Biochemist: Which surface does this nanobody cover? Its target is the sulfate transporter/antisigma-factor antagonist STAS from Saccharophagus degradans.

Target: MSQLTVFEVPERFTIAQAQQVYEQLNGLLENNDVENIVLDATDVVKIDAAGLQLLLSFYRTATKFHKPVQWRNPSAELIDSANILGLAAELALDNTVN

Starting nanobody, numbered sequentially rather than by an antibody scheme: QVQLQESGGGLVQAGGSLRLSCATSTHLSNFKSVAWFRQAPGKEREFVAVLWIRTGRTDYANSVKNRFTISRDNAKNTVYLQMNSLKPEDTAVYYCAAYDISRRIVIITEADNWGQGTQVTVSS

Predicted starting complex, target first:
């Protein structure tokens, strides 16, 4: 593990949290010392379409910037919500490594 | 101001064991995580291990996985690094580092507090 950066996904990640989370995640993409990103979803009990679309946008941009993103402890709620919206594969939640 | 003090370093033969201690000036629950780093002469400081305080999860550098164990004693406000099967390449100054509980983002190389370091020397 060359360099570890861990972002704690908020317990409730809906449209109400979107601006703050967007700013935090965008800051990681702009930081040249951040190379590998772990999204820790242990505590996620609620996520809506806005939260999932924001995560998808982040995942795609991080890939473009060559910053691999890995999930850590994706909650059942996160996985279920992603499956319902058809986004699980694009978020790499249908092939999580624990 | 939070203070971290490492101890337990010394000279040990290859294959031996040491346990390092990181005593903190505050309750461990005030930290998101506590980590160990090391720096060999002429090299950059490198990550060794981290303990995530709330969950008890641990992460290790590949070079020390299965040989080193990070642990804690909440009553003593102390984090430990048990180092087994030591090799000459483990020779370094070992530092503990702490990350404030308020962080939603932990960039492992950007700690809020650092200790002064303790020397570990592994002879062949």
């Amino acid at each position: 593990m060359s360099q570890l950066t861990v972002f704690e996904v908020p317990e409730r990640f809906t449209i109400a949290q979107a601006q703050q989370v967007y700013e935090q995640l965008n800051g990681l993409l702009e930081n040249n010392d951040v190379e590998n990103i772990v999204l820790d979803a242990t505590d996620v009990v609620k996520i809506d379409a806005a939260g999932l679309q924001l995560l998808l946008s982040f995942y795609r941009t991080a890939t473009k910037f060559h910053k691999p993103v890995q999930w850590r402890n994706p909650s059942a709620e996160l996985i279920d919500s992603a499956n319902i919206l058809g986004l699980a594969a694009e978020l790499a939640l249908d092939n999580t490594v624990n | 101001q939070v203070q971290l003090q490492e101890s337990g370093g010394g000279l040990v033969q290859a294959g031996g064991s040491l346990r390092l201690s990181c005593a903190t000036s505050t309750h461990l629950s005030n930290f998101k995580s506590v980590a160990w780093f090391r720096q060999a002469p002429g090299k950059e400081r490198e990550f060794v291990a981290v303990l995530w305080i709330r969950t008890g999860r641990t992460d290790y550098a590949n070079s020390v996985k299965n040989r080193f164990t990070i642990s804690r004693d909440n009553a003593k406000n102390t984090v430990y690094l048990q180092m087994n099967s030591l090799k000459p390449e483990d020779t370094a100054v070992y530092y503990c580092a702490a990350y404030d509980i308020s962080r939603r983002i932990v960039i492992i190389t950007e700690a809020d507090n650092w200790g002064q370091g303790t020397q570990v020397t592994v002879s062949s």

Structural biologist: Mainly the target's N-terminal strand and its neighbors. CDR3 pairs with that strand backbone to backbone, while CDR1 and CDR2 add salt bridges. All structures and binding effects here are computed, with no experimental test.

Biochemist: What does the first step, V106T with E110Q, do?

Structural biologist: In CDR3, Val106 forms a backbone hydrogen bond with target Val6, and Glu110 sits near target Asp33. The pair ranks higher and becomes the baseline. Thr106 keeps the bond, while Gln110 grazes target Asn31 and Asp33. Removing charge repulsion may help, but neither substitution is isolated.

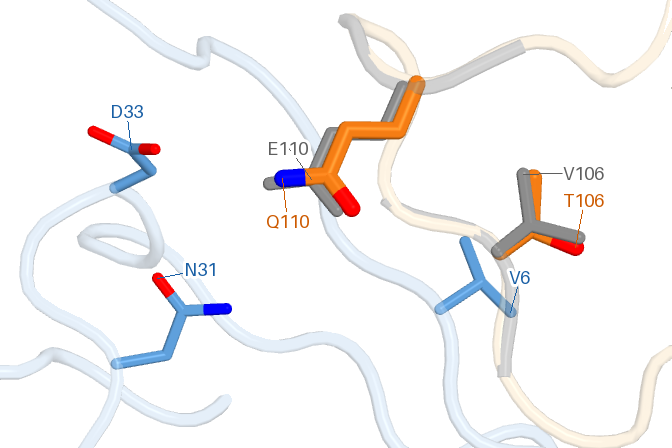
V106T and E110Q near target Val6, Asn31 and Asp33, with old side chains gray, new ones orange and target residues blue. Only one of the repeated predictions is pictured each time, with dashes for its possible hydrogen bonds; the description keeps to bonds found in a majority of the models.

Biochemist: And R103N?

Structural biologist: Arg103 in CDR3 only brushes target Glu8. Predicted affinity is far lower. Asn103 has no stable contact, binder Asp59 leaves target Leu4, and binder Arg57 picks up target Asn98. The interface may shift, but local contacts don't explain such a drop.

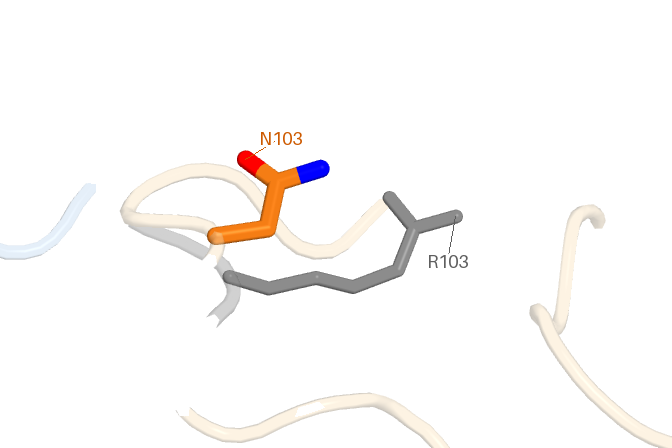
R103N, with no target residue close enough to draw.

Biochemist: What about R54T, in CDR2?

Structural biologist: Arg54 forms a salt bridge with target Asp43. The variant is predicted to bind much worse. Thr54 makes no lasting contact. Losing the bridge may contribute, though this doesn't prove it indispensable.

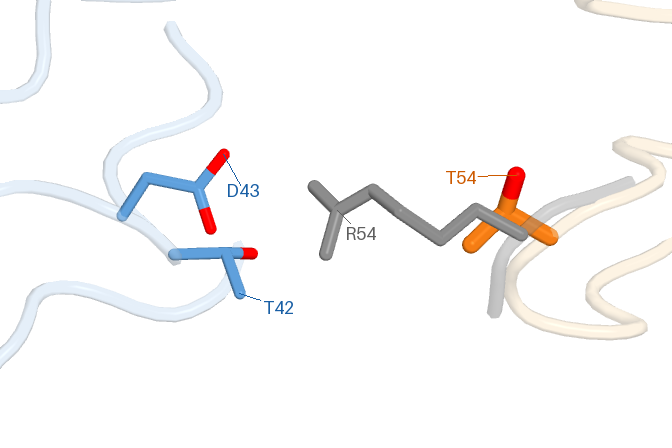
R54T beside target Thr42 and Asp43.

Biochemist: How does T109N fare?

Structural biologist: In the baseline, CDR3's Thr109 skims target Ser2. The ranking is essentially unchanged, so threonine stays. Asn109 hydrogen-bonds to target Gln3, which perhaps adds little because water competes for such polar groups.

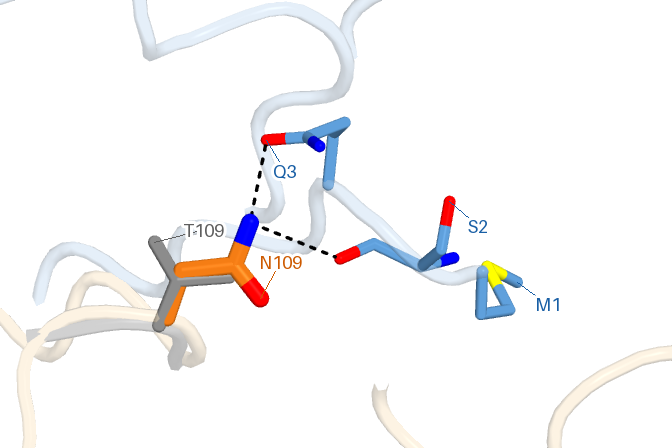
T109N with target Met1, Ser2 and Gln3.

Biochemist: And I108F with T109E?

Structural biologist: Next to Thr109 and its light Ser2 contact, Ile108 lies against target Leu4 and hydrogen-bonds to its backbone. This pair ranks far lower. Phe108 still touches Leu4 but loses the bond, binder Asp59 loses Leu4, and Glu109 packs and hydrogen-bonds with target Gln3. The ring may disturb strand pairing, though the glutamate could share responsibility.

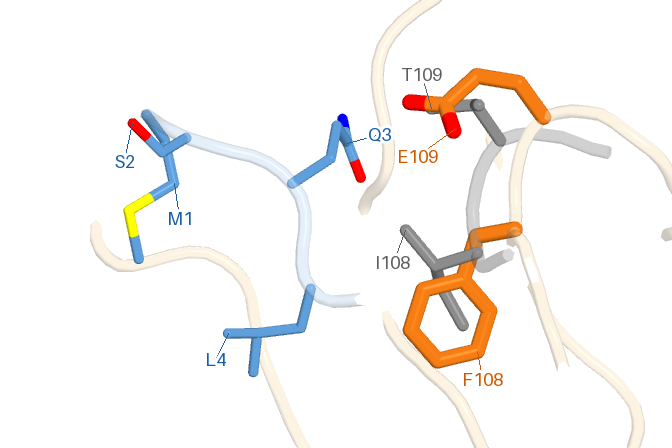
I108F and T109E along target Met1 to Leu4.

Biochemist: What about I108L with T109Y?

Structural biologist: The same contacts, with target Leu4 and Ser2, are involved. The combination is predicted to impair binding. Leu108 retains both packing and backbone bond, and Tyr109 rests on target Gln3, but binder Asp59 again leaves Leu4. The fit around Leu4 may be sensitive to either change.

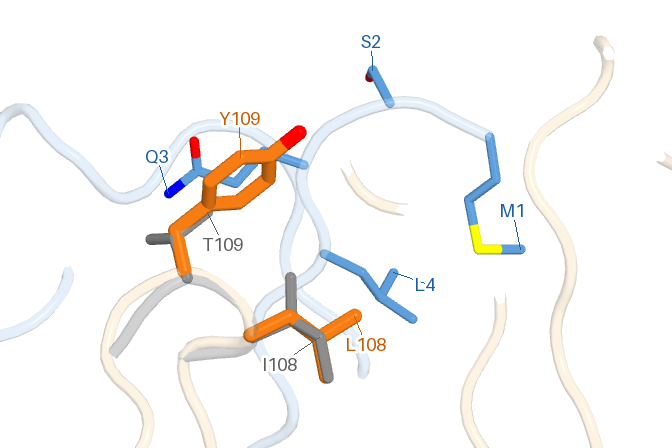
I108L and T109Y along target Met1 to Leu4.

Biochemist: What happens with R57T?

Structural biologist: Arg57 in CDR2 presses against target Arg72, placing two positive charges together. Predicted affinity is higher, and this becomes the baseline, carrying Thr106 and Gln110 along. Thr57 still contacts Arg72, so it probably preserves packing while relieving repulsion.

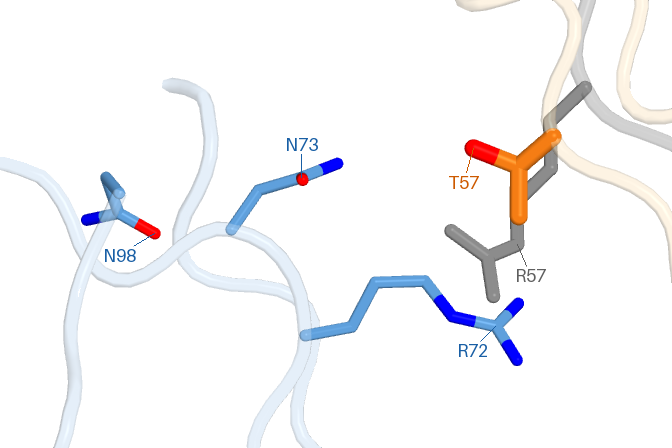
R57T with target Arg72, Asn73 and Asn98.

Biochemist: And R103P?

Structural biologist: Arg103 has just its glancing contact with target Glu8. The design ranks lower. Pro103 also grazes Glu8, but Lys32 in CDR1 stops packing against that residue. Position 103 may influence how the loops settle.

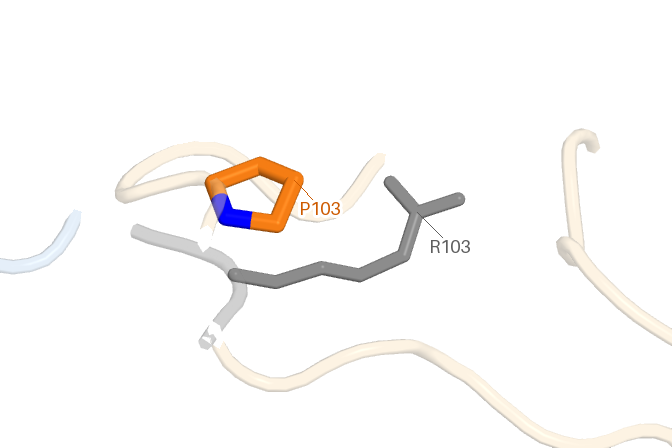
R103P, with no target residue within drawing range.

Biochemist: What does T106E do?

Structural biologist: Thr106 pairs its backbone with target Val6. The substitution is predicted to impair binding severely, and no reliable bound arrangement emerges. Valine and threonine branch at the beta carbon, which favors strands, so glutamate may hold this segment less well.

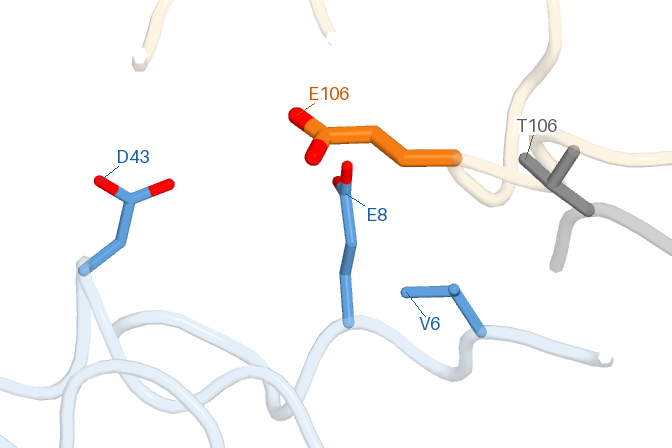
T106E laid onto the earlier design's pose, with target Val6, Glu8 and Asp43.

Biochemist: And T106R together with I108D?

Structural biologist: Thr106 and Ile108 bond to the backbones of target Val6 and Leu4, and Ile108 also packs there. Predicted affinity falls sharply, with the nanobody's placement uncertain. Two strand-favoring residues disappear and a charge replaces a hydrophobic contact; either could be responsible.

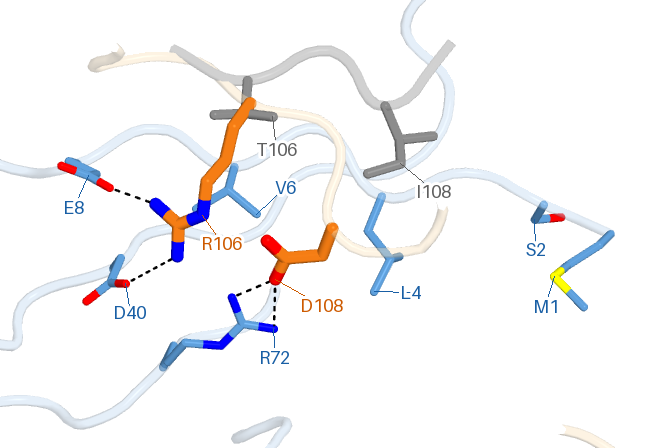
T106R and I108D with target Met1, Ser2, Leu4, Val6, Glu8, Asp40 and Arg72.

Biochemist: What about R104S?

Structural biologist: Arg104 in CDR3 holds target Glu8 through a backbone hydrogen bond. Predicted binding is about the same, so the baseline stands. Ser104 keeps that bond and adds one to target Gln24. The backbone seems to matter more than the side chain here.

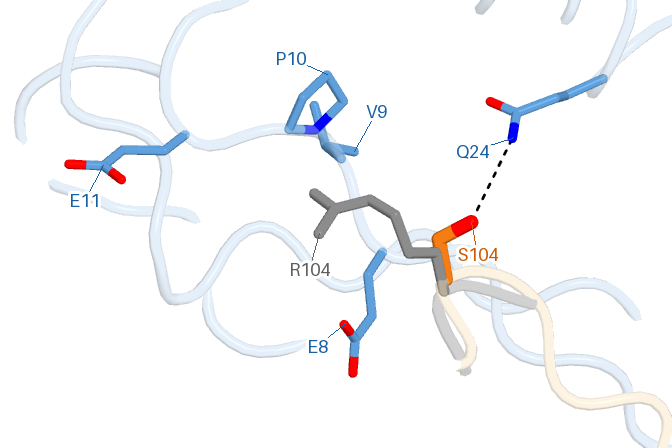
R104S with target Glu8 to Glu11 and Gln24.

Biochemist: And its neighbor, I105P?

Structural biologist: Ile105 nestles against target Phe7, Gln24 and Leu28, between strand and helix. The variant ranks far lower, and the complex cannot be modeled confidently. Proline probably both sacrifices hydrophobic packing and distorts the paired strand.

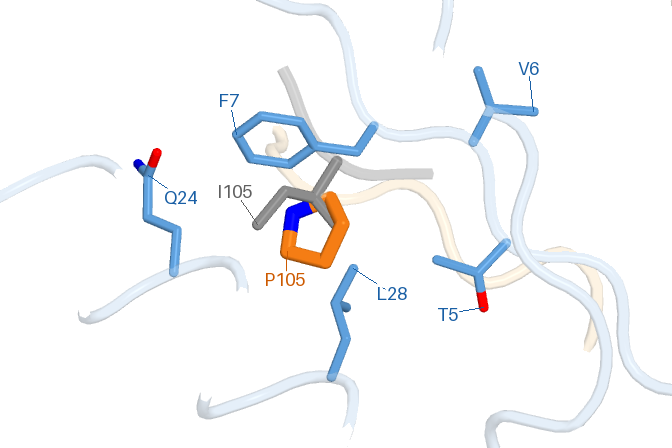
I105P with target Thr5, Val6, Phe7, Gln24 and Leu28.

Biochemist: How does R103K compare?

Structural biologist: Arg103, again, scarcely reaches target Glu8. With lysine, the nanobody is predicted to bind worse. Lys103 makes the same faint contact, so positive charge alone seems insufficient. The contacts don't reveal why arginine is preferred.

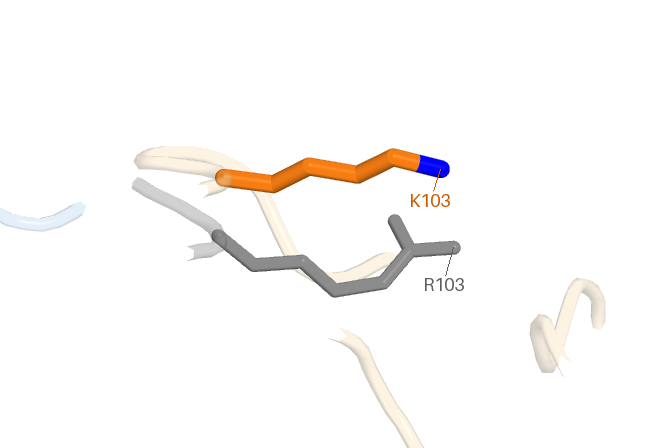
R103K, with no target residue near enough to show.

Biochemist: And T106Q?

Structural biologist: Thr106 supplies the backbone bond to target Val6. Predicted affinity is much lower, again without a dependable pose. Glutamine is neutral, so charge alone cannot explain the losses here. A preference for small, beta-branched side chains fits all the variants.

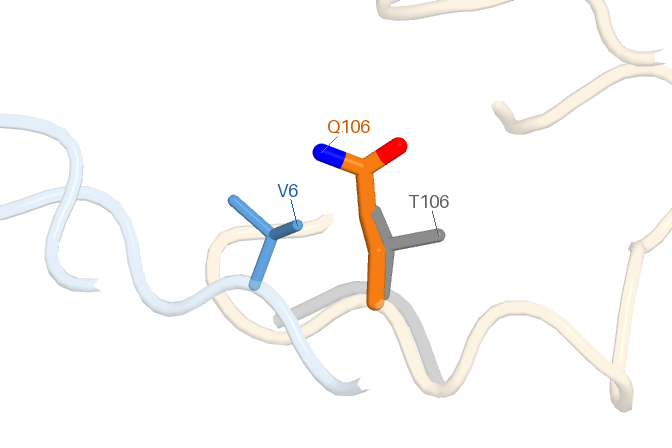
T106Q beside target Val6.

Biochemist: What does D59E do?

Structural biologist: Asp59 in CDR2 packs against target Leu4 and forms a salt bridge with target Arg72. The substitution ranks far lower. Glu59 keeps the bridge but loses Leu4, and binder Thr57 comes off Arg72. The extra methylene probably upsets the spacing.

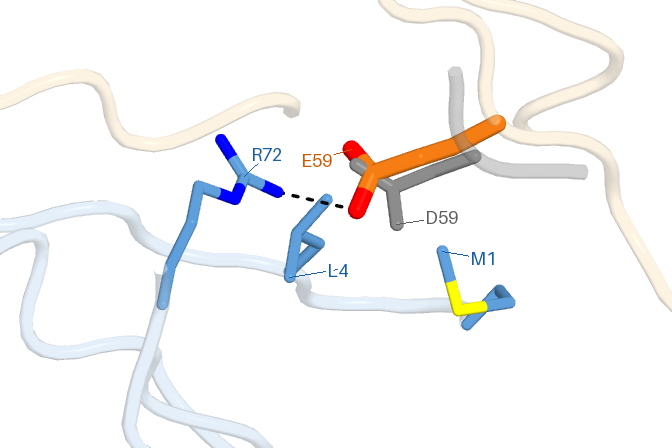
D59E with target Met1, Leu4 and Arg72.

Biochemist: And R54S with R104K?

Structural biologist: Arg54 bridges to target Asp43, and Arg104 bonds to target Glu8's backbone. Predicted affinity hardly moves, and the baseline is retained. Lys104 keeps the backbone bond, while Ser54 has no persistent contact. So the bridge isn't always required. Lysine may compensate, or serine may suit the loop better than threonine did; the contacts don't say.

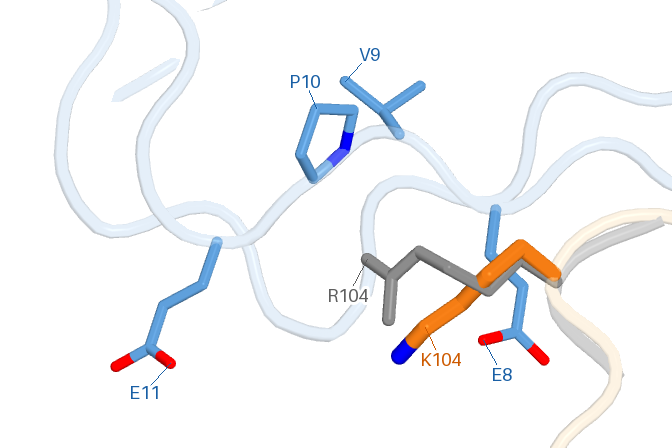
R104K with target Glu8, Val9, Pro10 and Glu11.

Biochemist: Which design is best overall?

Structural biologist: The one with R57T, V106T and E110Q. It ranks higher than the start, and its interface is confidently predicted.

Final nanobody: QVQLQESGGGLVQAGGSLRLSCATSTHLSNFKSVAWFRQAPGKEREFVAVLWIRTGTTDYANSVKNRFTISRDNAKNTVYLQMNSLKPEDTAVYYCAAYDISRRITIITQADNWGQGTQVTVSS

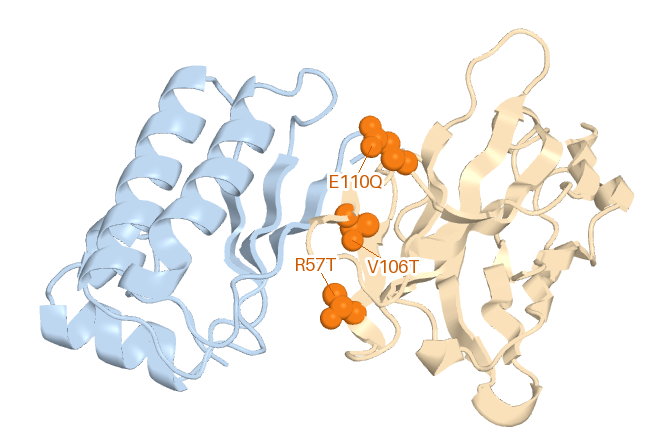
The final complex, target pale blue and nanobody pale orange, with side chains that differ from the start as orange spheres.

Biochemist: So what does this target want from a binder?

Structural biologist: The predictions favor a CDR3 strand whose positions 104, 106 and 108 pair with the backbones of target Glu8, Val6 and Leu4. Position 106 suits threonine or valine, while 104 tolerates arginine or serine. Hydrophobic Ile105 covers target Phe7 and Leu28. Ile108 is best kept, although it never changes alone, and so is Arg103, for unclear reasons.

Facing target Arg72, they favor a short acid at binder position 59 and neutral threonine at 57. Binder Arg54 is the safer choice opposite target Asp43. Binder Lys32, Phe47, Trp52 and Ile107 also make contacts, but are never varied. Avoid proline at 105, long side chains at 106, and like charges facing each other, as at 57 and possibly 110.